The target was the SCP2 domain of UbiT, a ubiquinone biosynthesis accessory factor from Escherichia coli O6:H1.

Target sequence: LDDGELEFLEGRWLSIHVRDIDLQWFTSVVNGKLVVSQNAQADVSFSADASDLLMIAARKQDPDTLFFQRRLVIEGDTELGLYVKNLMD

Starting binder, a nanobody (VHH): EVQVVESGGGLVQPGGSLRLSCAASGFSSSSYINDIGWYRQAPGNQHERVAIIRNDGNTKYPDSVKGRFTISRDNAKNTGYLQMNSLKSEDTAVYYCATNILFTKSDMDPYWGQGTQVTVSS

Computed backbone of the complex, before any changes:
């Protein structure tokens, strides 16, 4: 993702929770730069198993399919969550 | 409660056309459909996304159907459509409609139809 494509996260926090290994982190953008934290108040949360997240990252599966199958769970600000989901496609 | 129902499947010869419909109901007028996706599954295969249309009208298609399939939506009727042209035997599958319905700014859920059979055979 380009720095310009990350403006939607400026001042807002996205939580990523890898359910099967219980790993969670938070990401945001500050002054156009990506930041990661172990703790924050999330505006939107994404949770999935590690293998599903790997398939999205490898472009072997679209996030819409995983969302419709309830393998990718999105909670919180629906507009922000849908925007993030669509960027991953 | 919420229902998503496909229709329009059938038997057609190669080169033919079909138009599938996906009607969603059972939710209040303050709720709305965000994404409408069409998936297909042939025996022994996983679901393949063949089209998706976003609330803003943006669409995506895989190369296997691009130029032949067109997704559209009529938000007043809570209905999505898949126009399938130049059908080939490899398009034979059960076609499913998937939607995500937004109930509030923090509440949305996905729903699937039960599928409609499309068979392309000479």
């Amino acid at each position: 993702l380009d720095d310009g494509e990350l403006e939607f996260l400026e001042g807002r926090w996205l939580s990523i929770h890898v359910r099967d290994i219980d790993l969670q982190w938070f990401t945001s953008v500050v002054n156009g730069k990506l930041v990661v934290s172990q703790n924050a108040q999330a505006d939107v949360s994404f949770s999935a198993d590690a293998s599903d997240l790997l398939m999205i990252a490898a472009r072997k599966q679209d996030p819409d399919t995983l969302f419709f199958q309830r393998r990718l769970v999105i909670e919180g600000d629906t507009e922000l969550g849908l925007y993030v989901k669509n960027l991953m496609d | 409660e919420v229902q998503v129902v496909e229709s329009g499947g059938g038997l057609v010869q190669p080169g033919g056309s079909l138009r599938l419909s996906c009607a969603a109901s059972g939710f209040s007028s303050s709720s709305y459909i965000n994404d409408i996706g069409w998936y297909r599954q042939a025996p022994g295969n996983q679901h393949e996304r063949v089209a998706i249309i976003r609330n803003d009208g943006n669409t995506k298609y895989p190369d296997s159907v691009k130029g032949r399939f067109t997704i559209s939506r009529d938000n007043a009727k809570n209905t999505g459509y898949l126009q399938m042209n130049s059908l080939k035997s490899e398009d034979t599958a059960v076609y499913y409609c998937a939607t995500n319905i937004l109930f509030t700014k923090s509440d949305m859920d996905p729903y699937w139809g039960q599928g409609t059979q499309v068979t392309v055979s000479s």

The site was largely helical. The target's F67, F68, I74 and L82 offered hydrophobic surface, accompanied by the acidic D62, D64, E79 and D89, the basic R70 and K85, and a loop running through G76 and D77 to T78. Numbering is sequential along each chain and follows no antibody scheme. All structures and binding effects here were computed, not measured. Each mutant was built on and compared with the reference, the best design up to that point.

A98L+M108W, set against the starting reference, was predicted to bind far more weakly. Binder A98 had rested on target F68, and binder M108 on target F67, I74, T78 and L82. The mutant could not be placed reliably. Both swaps added bulk, so crowding was plausible, but neither could be blamed alone.

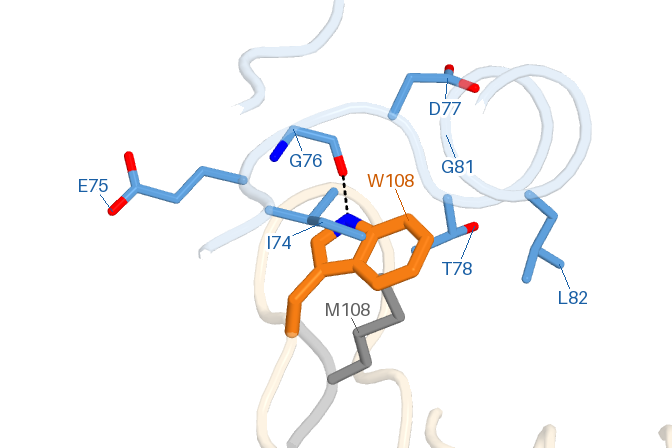
M108W beside target I74, T78 and L82, with the old side chain gray, the new one orange and target residues blue. The close-ups each come from a single predicted structure, whose polar contacts are dashed; some don't hold up in repeat predictions, and the text doesn't count them.

Once R54Y+M108W was in place, the binder was expected to hold slightly more loosely. The tryptophan extended methionine's contacts to target E75, G76 and G81. The tyrosine hydrogen-bonded to target D64, but gave up arginine's salt bridges to target D64 and D89 and its hydrogen bond to N86. Lost charge pairing may have outweighed the broader packing.

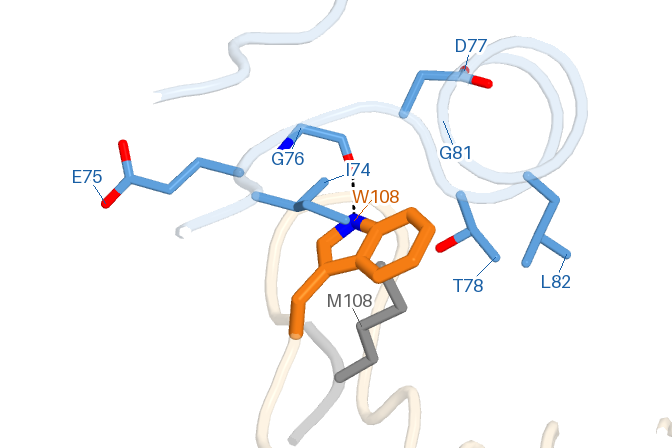
M108W with the target stretch from I74 to T78, plus G81 and L82.

The M108Y+P110Y mutant brought no predicted gain or loss. Binder Y108 hydrogen-bonded to the backbone of target I74 but no longer reached L82. Binder Y110 stayed against target F68 and R70, without proline's contact with F67 or backbone hydrogen bond to R70. The rings seemed to trade one set of contacts for another.

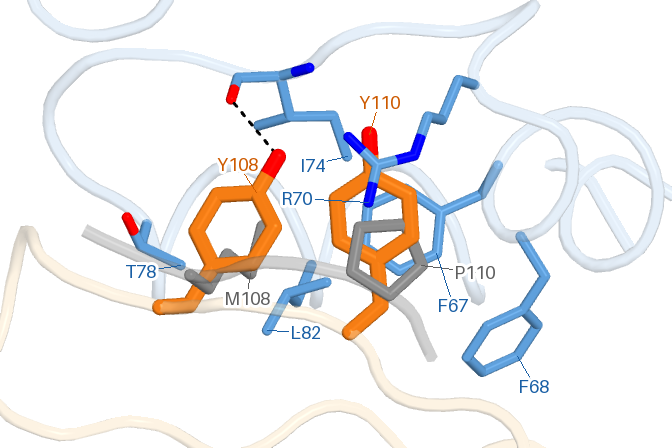
M108Y+P110Y among target F67, F68, R70, I74, T78 and L82.

The thing to know about N34D+R54Y+N100L was that it left the modelled interaction about as strong as before. Binder D34 only grazed target L82, binder L100 kept target F67 but lost F68, and binder Y54 again exchanged salt bridges for a hydrogen bond. A new salt bridge from binder K60 to target D89 may have offered some compensation.

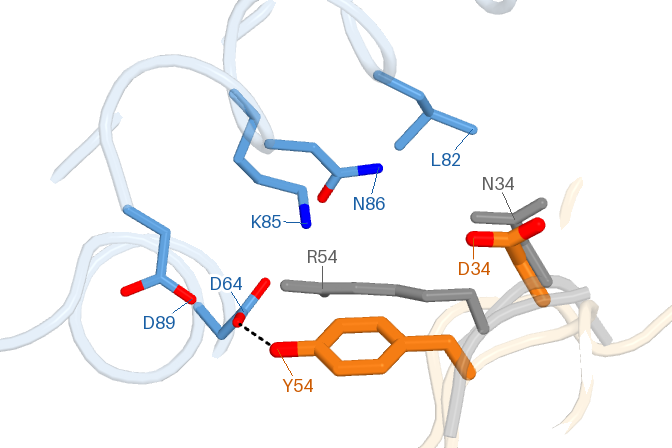
R54Y and N34D near target D64, L82, K85, N86 and D89.

For I52H+M108W+D109E, predicted binding stayed essentially unchanged. The histidine added contact with target F68, and the tryptophan again spread over the surface around target I74. Glutamate, however, lost aspartate's salt bridge to target R70, a reminder that keeping a charge does not guarantee keeping its geometry. The starting design remained the reference.

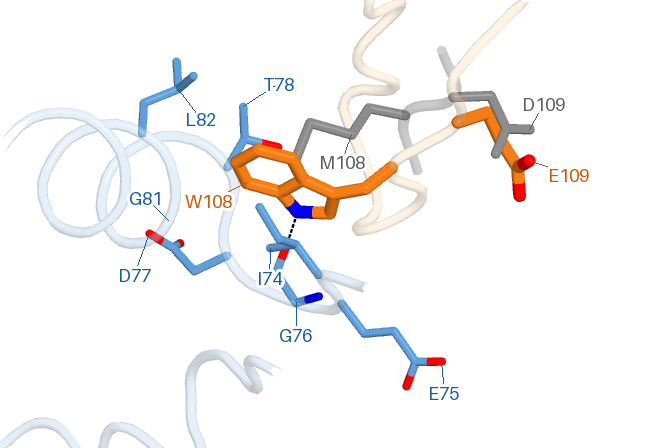
M108W and D109E, shown with target I74 through T78, G81 and L82.

T104S+S106T, compared with the reference, came out stronger in the prediction and was carried forward. Both original CDR3 residues had only brushed the target. Now binder S104 made a hydrogen bond involving backbone with target T78, and binder T106 settled against target G76. Removing a methyl group at one position and adding one at the other may have seated the loop more closely.

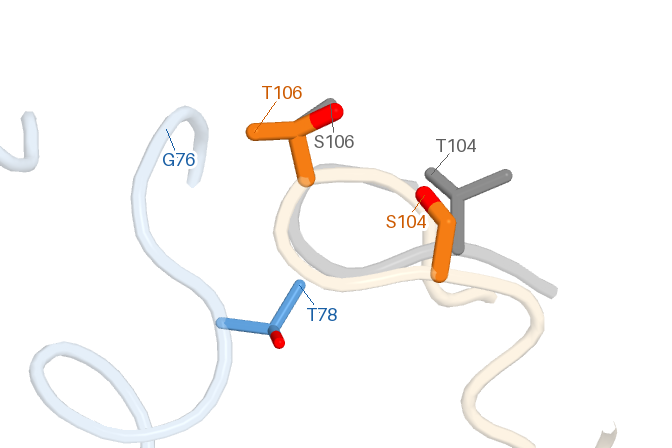
T104S+S106T beside target G76 and T78.

With D35Y+M108Y introduced, the binder was predicted to hold far more loosely, and no dependable bound arrangement emerged. Binder D35 had paired with target K85 while lying near the like-charged target D64. Because M108Y had been tolerated earlier, suspicion fell on the large ring at position 35, although the combination could also have been responsible.

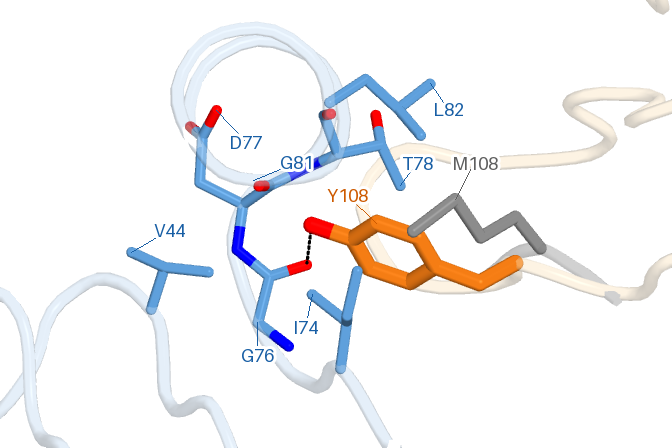
M108Y with target V44, I74, G76, D77, T78, G81 and L82.

The D35N+R54Y+L102I mutant was a draw in computed binding. Asparagine replaced the repulsion from target D64 with a hydrogen bond, but surrendered the salt bridge to target K85. Tyrosine hydrogen-bonded to target D89 in place of arginine's charge pairs, and isoleucine kept target L82 while losing T78. Relief of repulsion perhaps balanced these losses.

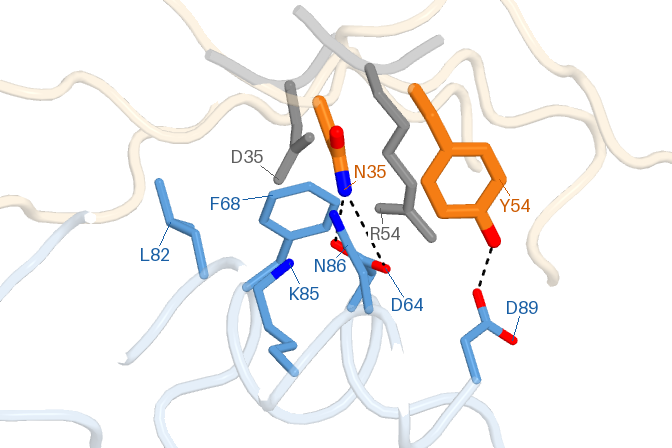
R54Y and D35N near target D64, F68, L82, K85, N86 and D89.

What mattered about S31G+N58S+P110I was that it strengthened the predicted interaction, making this mutant the reference. Binder positions 31 and 58 had no lasting target contact before or after. Isoleucine covered target F67, F68 and R70 as proline had, and restored a backbone hydrogen bond to R70 that the previous reference lacked. Binder K60 also paired with target D89. The contacts pointed toward P110I, but it was never tested alone.

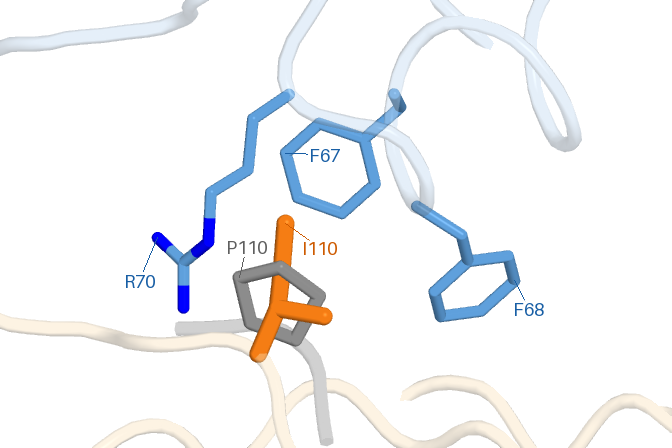
P110I against target F67, F68 and R70.

For D35Y+I110W, expected binding deteriorated sharply, leaving no trustworthy complex to inspect. The swaps put large rings where aspartate had paired with target K85 and isoleucine had covered target F67, F68 and R70. D35Y had now accompanied a collapse with different partners, which strengthened the case against it without clearing the tryptophan.

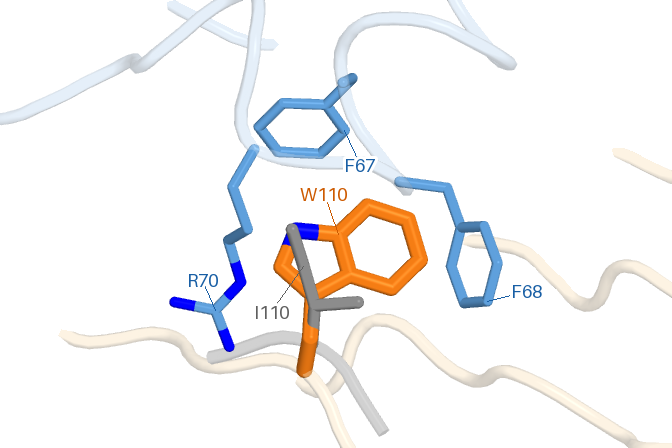
I110W with target F67, F68 and R70.

D35M+N100A versus the reference was computed to be equivalent. Methionine gave up aspartate's salt bridge and its repulsion, and lay against target D64, F67, F68 and K85. Alanine still touched target F67, as asparagine had. Nearby, though, binder L102 came away from target T78 and L82, so packing gained in one place may have been lost in another.

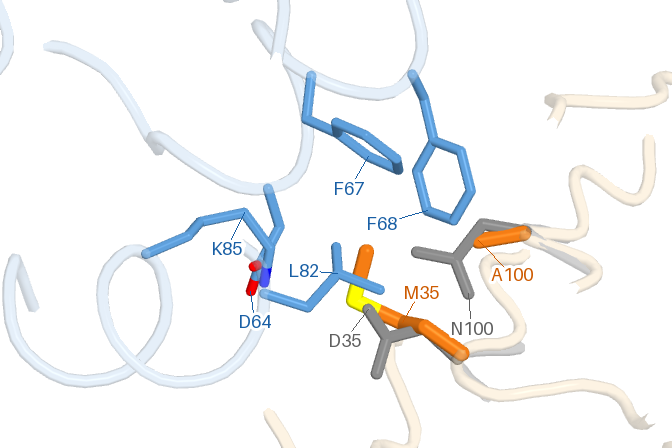
D35M+N100A among target D64, F67, F68, L82 and K85.

Once I52R+T99Y was made, the modelled binder held the target more loosely. Arginine formed salt bridges with target D64 and D89 where isoleucine had simply leaned on D64, and binder position 99 still hardly met target F68. Elsewhere, binder Y32 and Y39 lost hydrogen bonds to target E79 and T65, respectively, and binder N34 left target L82. The new charge pairs apparently did not repay that disturbance.

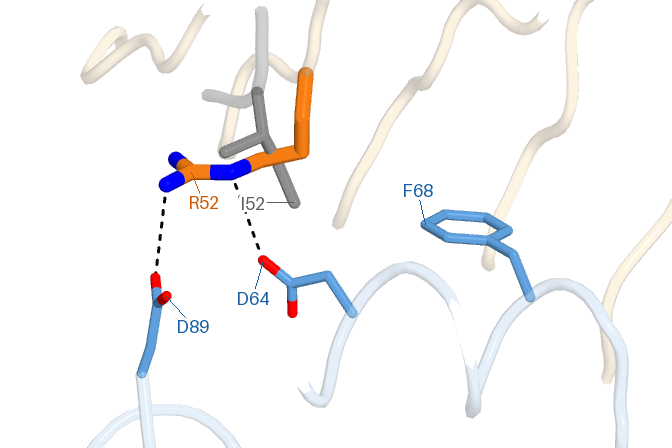
I52R near target D64, F68 and D89.

The G31A+D35M mutant was a keeper, predicted to bind slightly better, and became the reference. Binder position 31 still made no steady contact. Methionine lay against target D64, F67 and F68, while binder K60 gained salt bridges to target D62 and D64 and binder R49 lost its own to D64. This time binder N100 was retained and L102 kept its packing, which might explain the difference from the earlier methionine mutant.

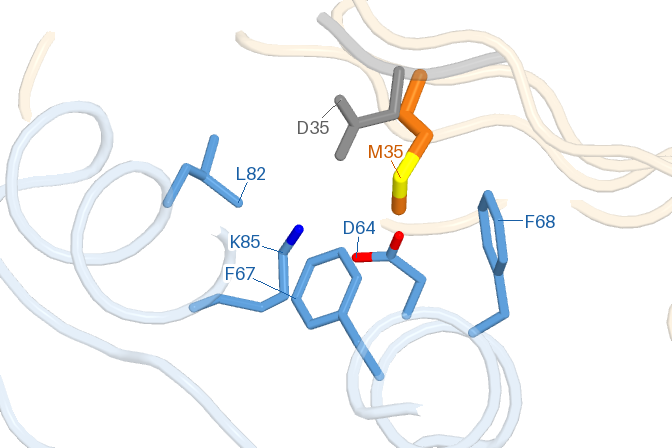
D35M among target D64, F67, F68, L82 and K85.

The point about R54L+T106F was that it weakened the computed interaction. Leucine made no persistent contact where arginine had engaged target D64, N86 and D89. Phenylalanine kept threonine's contact with target G76 and added D77, but binder Y32, N34 and M35 each lost some contact. Removing the arginine's polar network seemed the likelier cause.

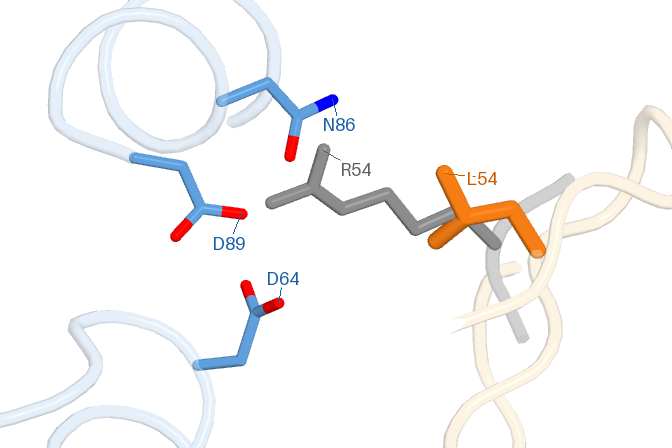
R54L with target D64, N86 and D89.

For A98Y+D109V, predicted binding fell steeply, and the binder's position became uncertain. The small alanine had sat directly on target F68, where a tyrosine might not fit. Valine, meanwhile, could not reproduce aspartate's salt bridge to target R70. Either swap could have done the damage.

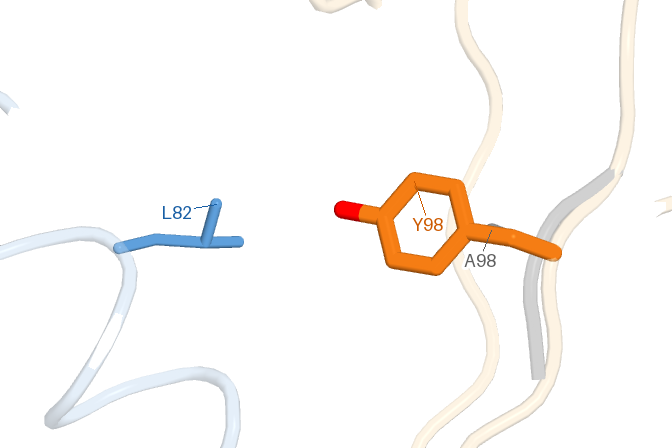
A98Y with target L82, the old binder laid onto the new pose.

I36M+T106Y, measured only in the model against the reference, was equivalent in predicted binding and was not kept. Binder position 36 merely skimmed target F68 with either side chain. Tyrosine extended threonine's contact from target G76 to D77. Binder K105 gained a salt bridge to target D77 but also approached the like-charged target R12, effects that may have cancelled.

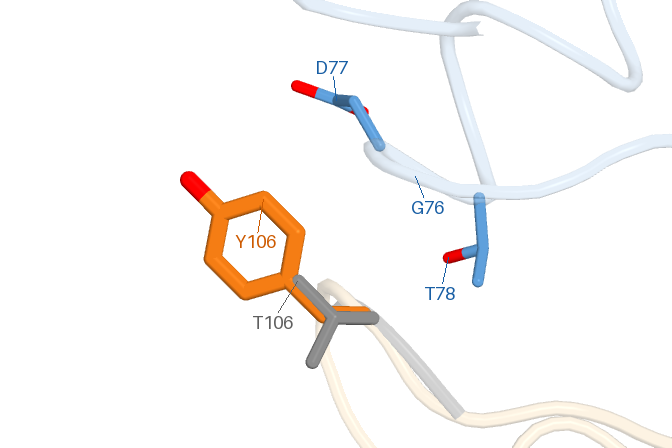
T106Y beside target G76, D77 and T78.

Once G37W+A98Y was introduced, the binder was expected to bind far more loosely, with no credible placement on the target. Binder G37 had just reached target F68, and binder A98 had rested against it. Replacing such small residues with aromatic rings plausibly filled the space that the target's phenylalanine needed.

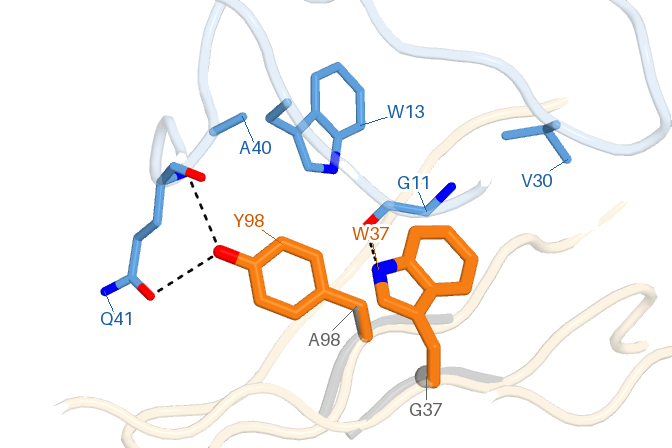
G37W+A98Y with target G11, W13, V30, A40 and Q41, the old binder laid onto the new pose.

The best design overall was therefore the G31A+D35M mutant, which differed from the start by S31A+D35M+N58S+T104S+S106T+P110I. It was predicted to bind far better than the start, with a confidently modelled interface.

Final sequence: EVQVVESGGGLVQPGGSLRLSCAASGFSSSAYINMIGWYRQAPGNQHERVAIIRNDGSTKYPDSVKGRFTISRDNAKNTGYLQMNSLKSEDTAVYYCATNILFSKTDMDIYWGQGTQVTVSS

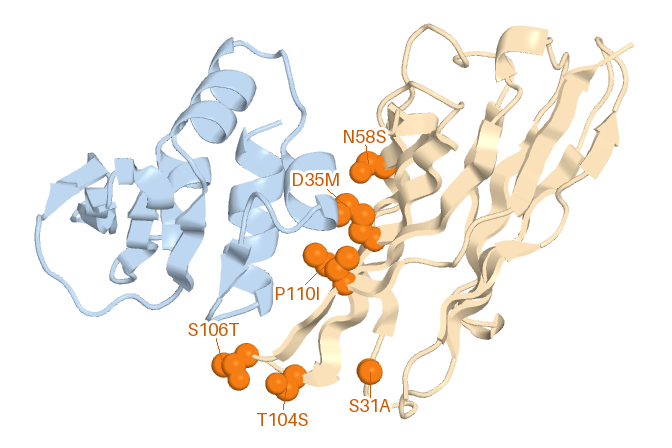
The whole final complex, with the target pale blue, the binder pale orange and side chains that differ from the start as orange spheres.

The predictions favored a binder that covered the target's hydrophobic surface with moderately sized, nonaromatic side chains: M35 and I110 on target F67 and F68, and L102 and M108 on target T78 and L82. The binder's framework aromatics Y39 and W112 also met target F68, as did the small A98. Along CDR3, serine at 104 and threonine at 106 were favored as a pair beside target T78 and G76, where binder K105 supplied backbone hydrogen bonding.

Around that core, the favored design matched charges, with binder R49, R54 and K60 facing the target's acidic D62, D64 and D89, and binder D109 facing target R70. No mutant that replaced R54 improved, although some broke even, and the one adding arginine at 52 fared worse. Larger rings at binder positions 106, 108 and 110 were sometimes tolerated but never accompanied a gain. Above all, the predictions favored keeping binder position 98 small, probably 37 as well, and avoiding tyrosine at 35. Those swaps were tested only in combinations, but every mutant carrying one suffered a large loss in predicted binding.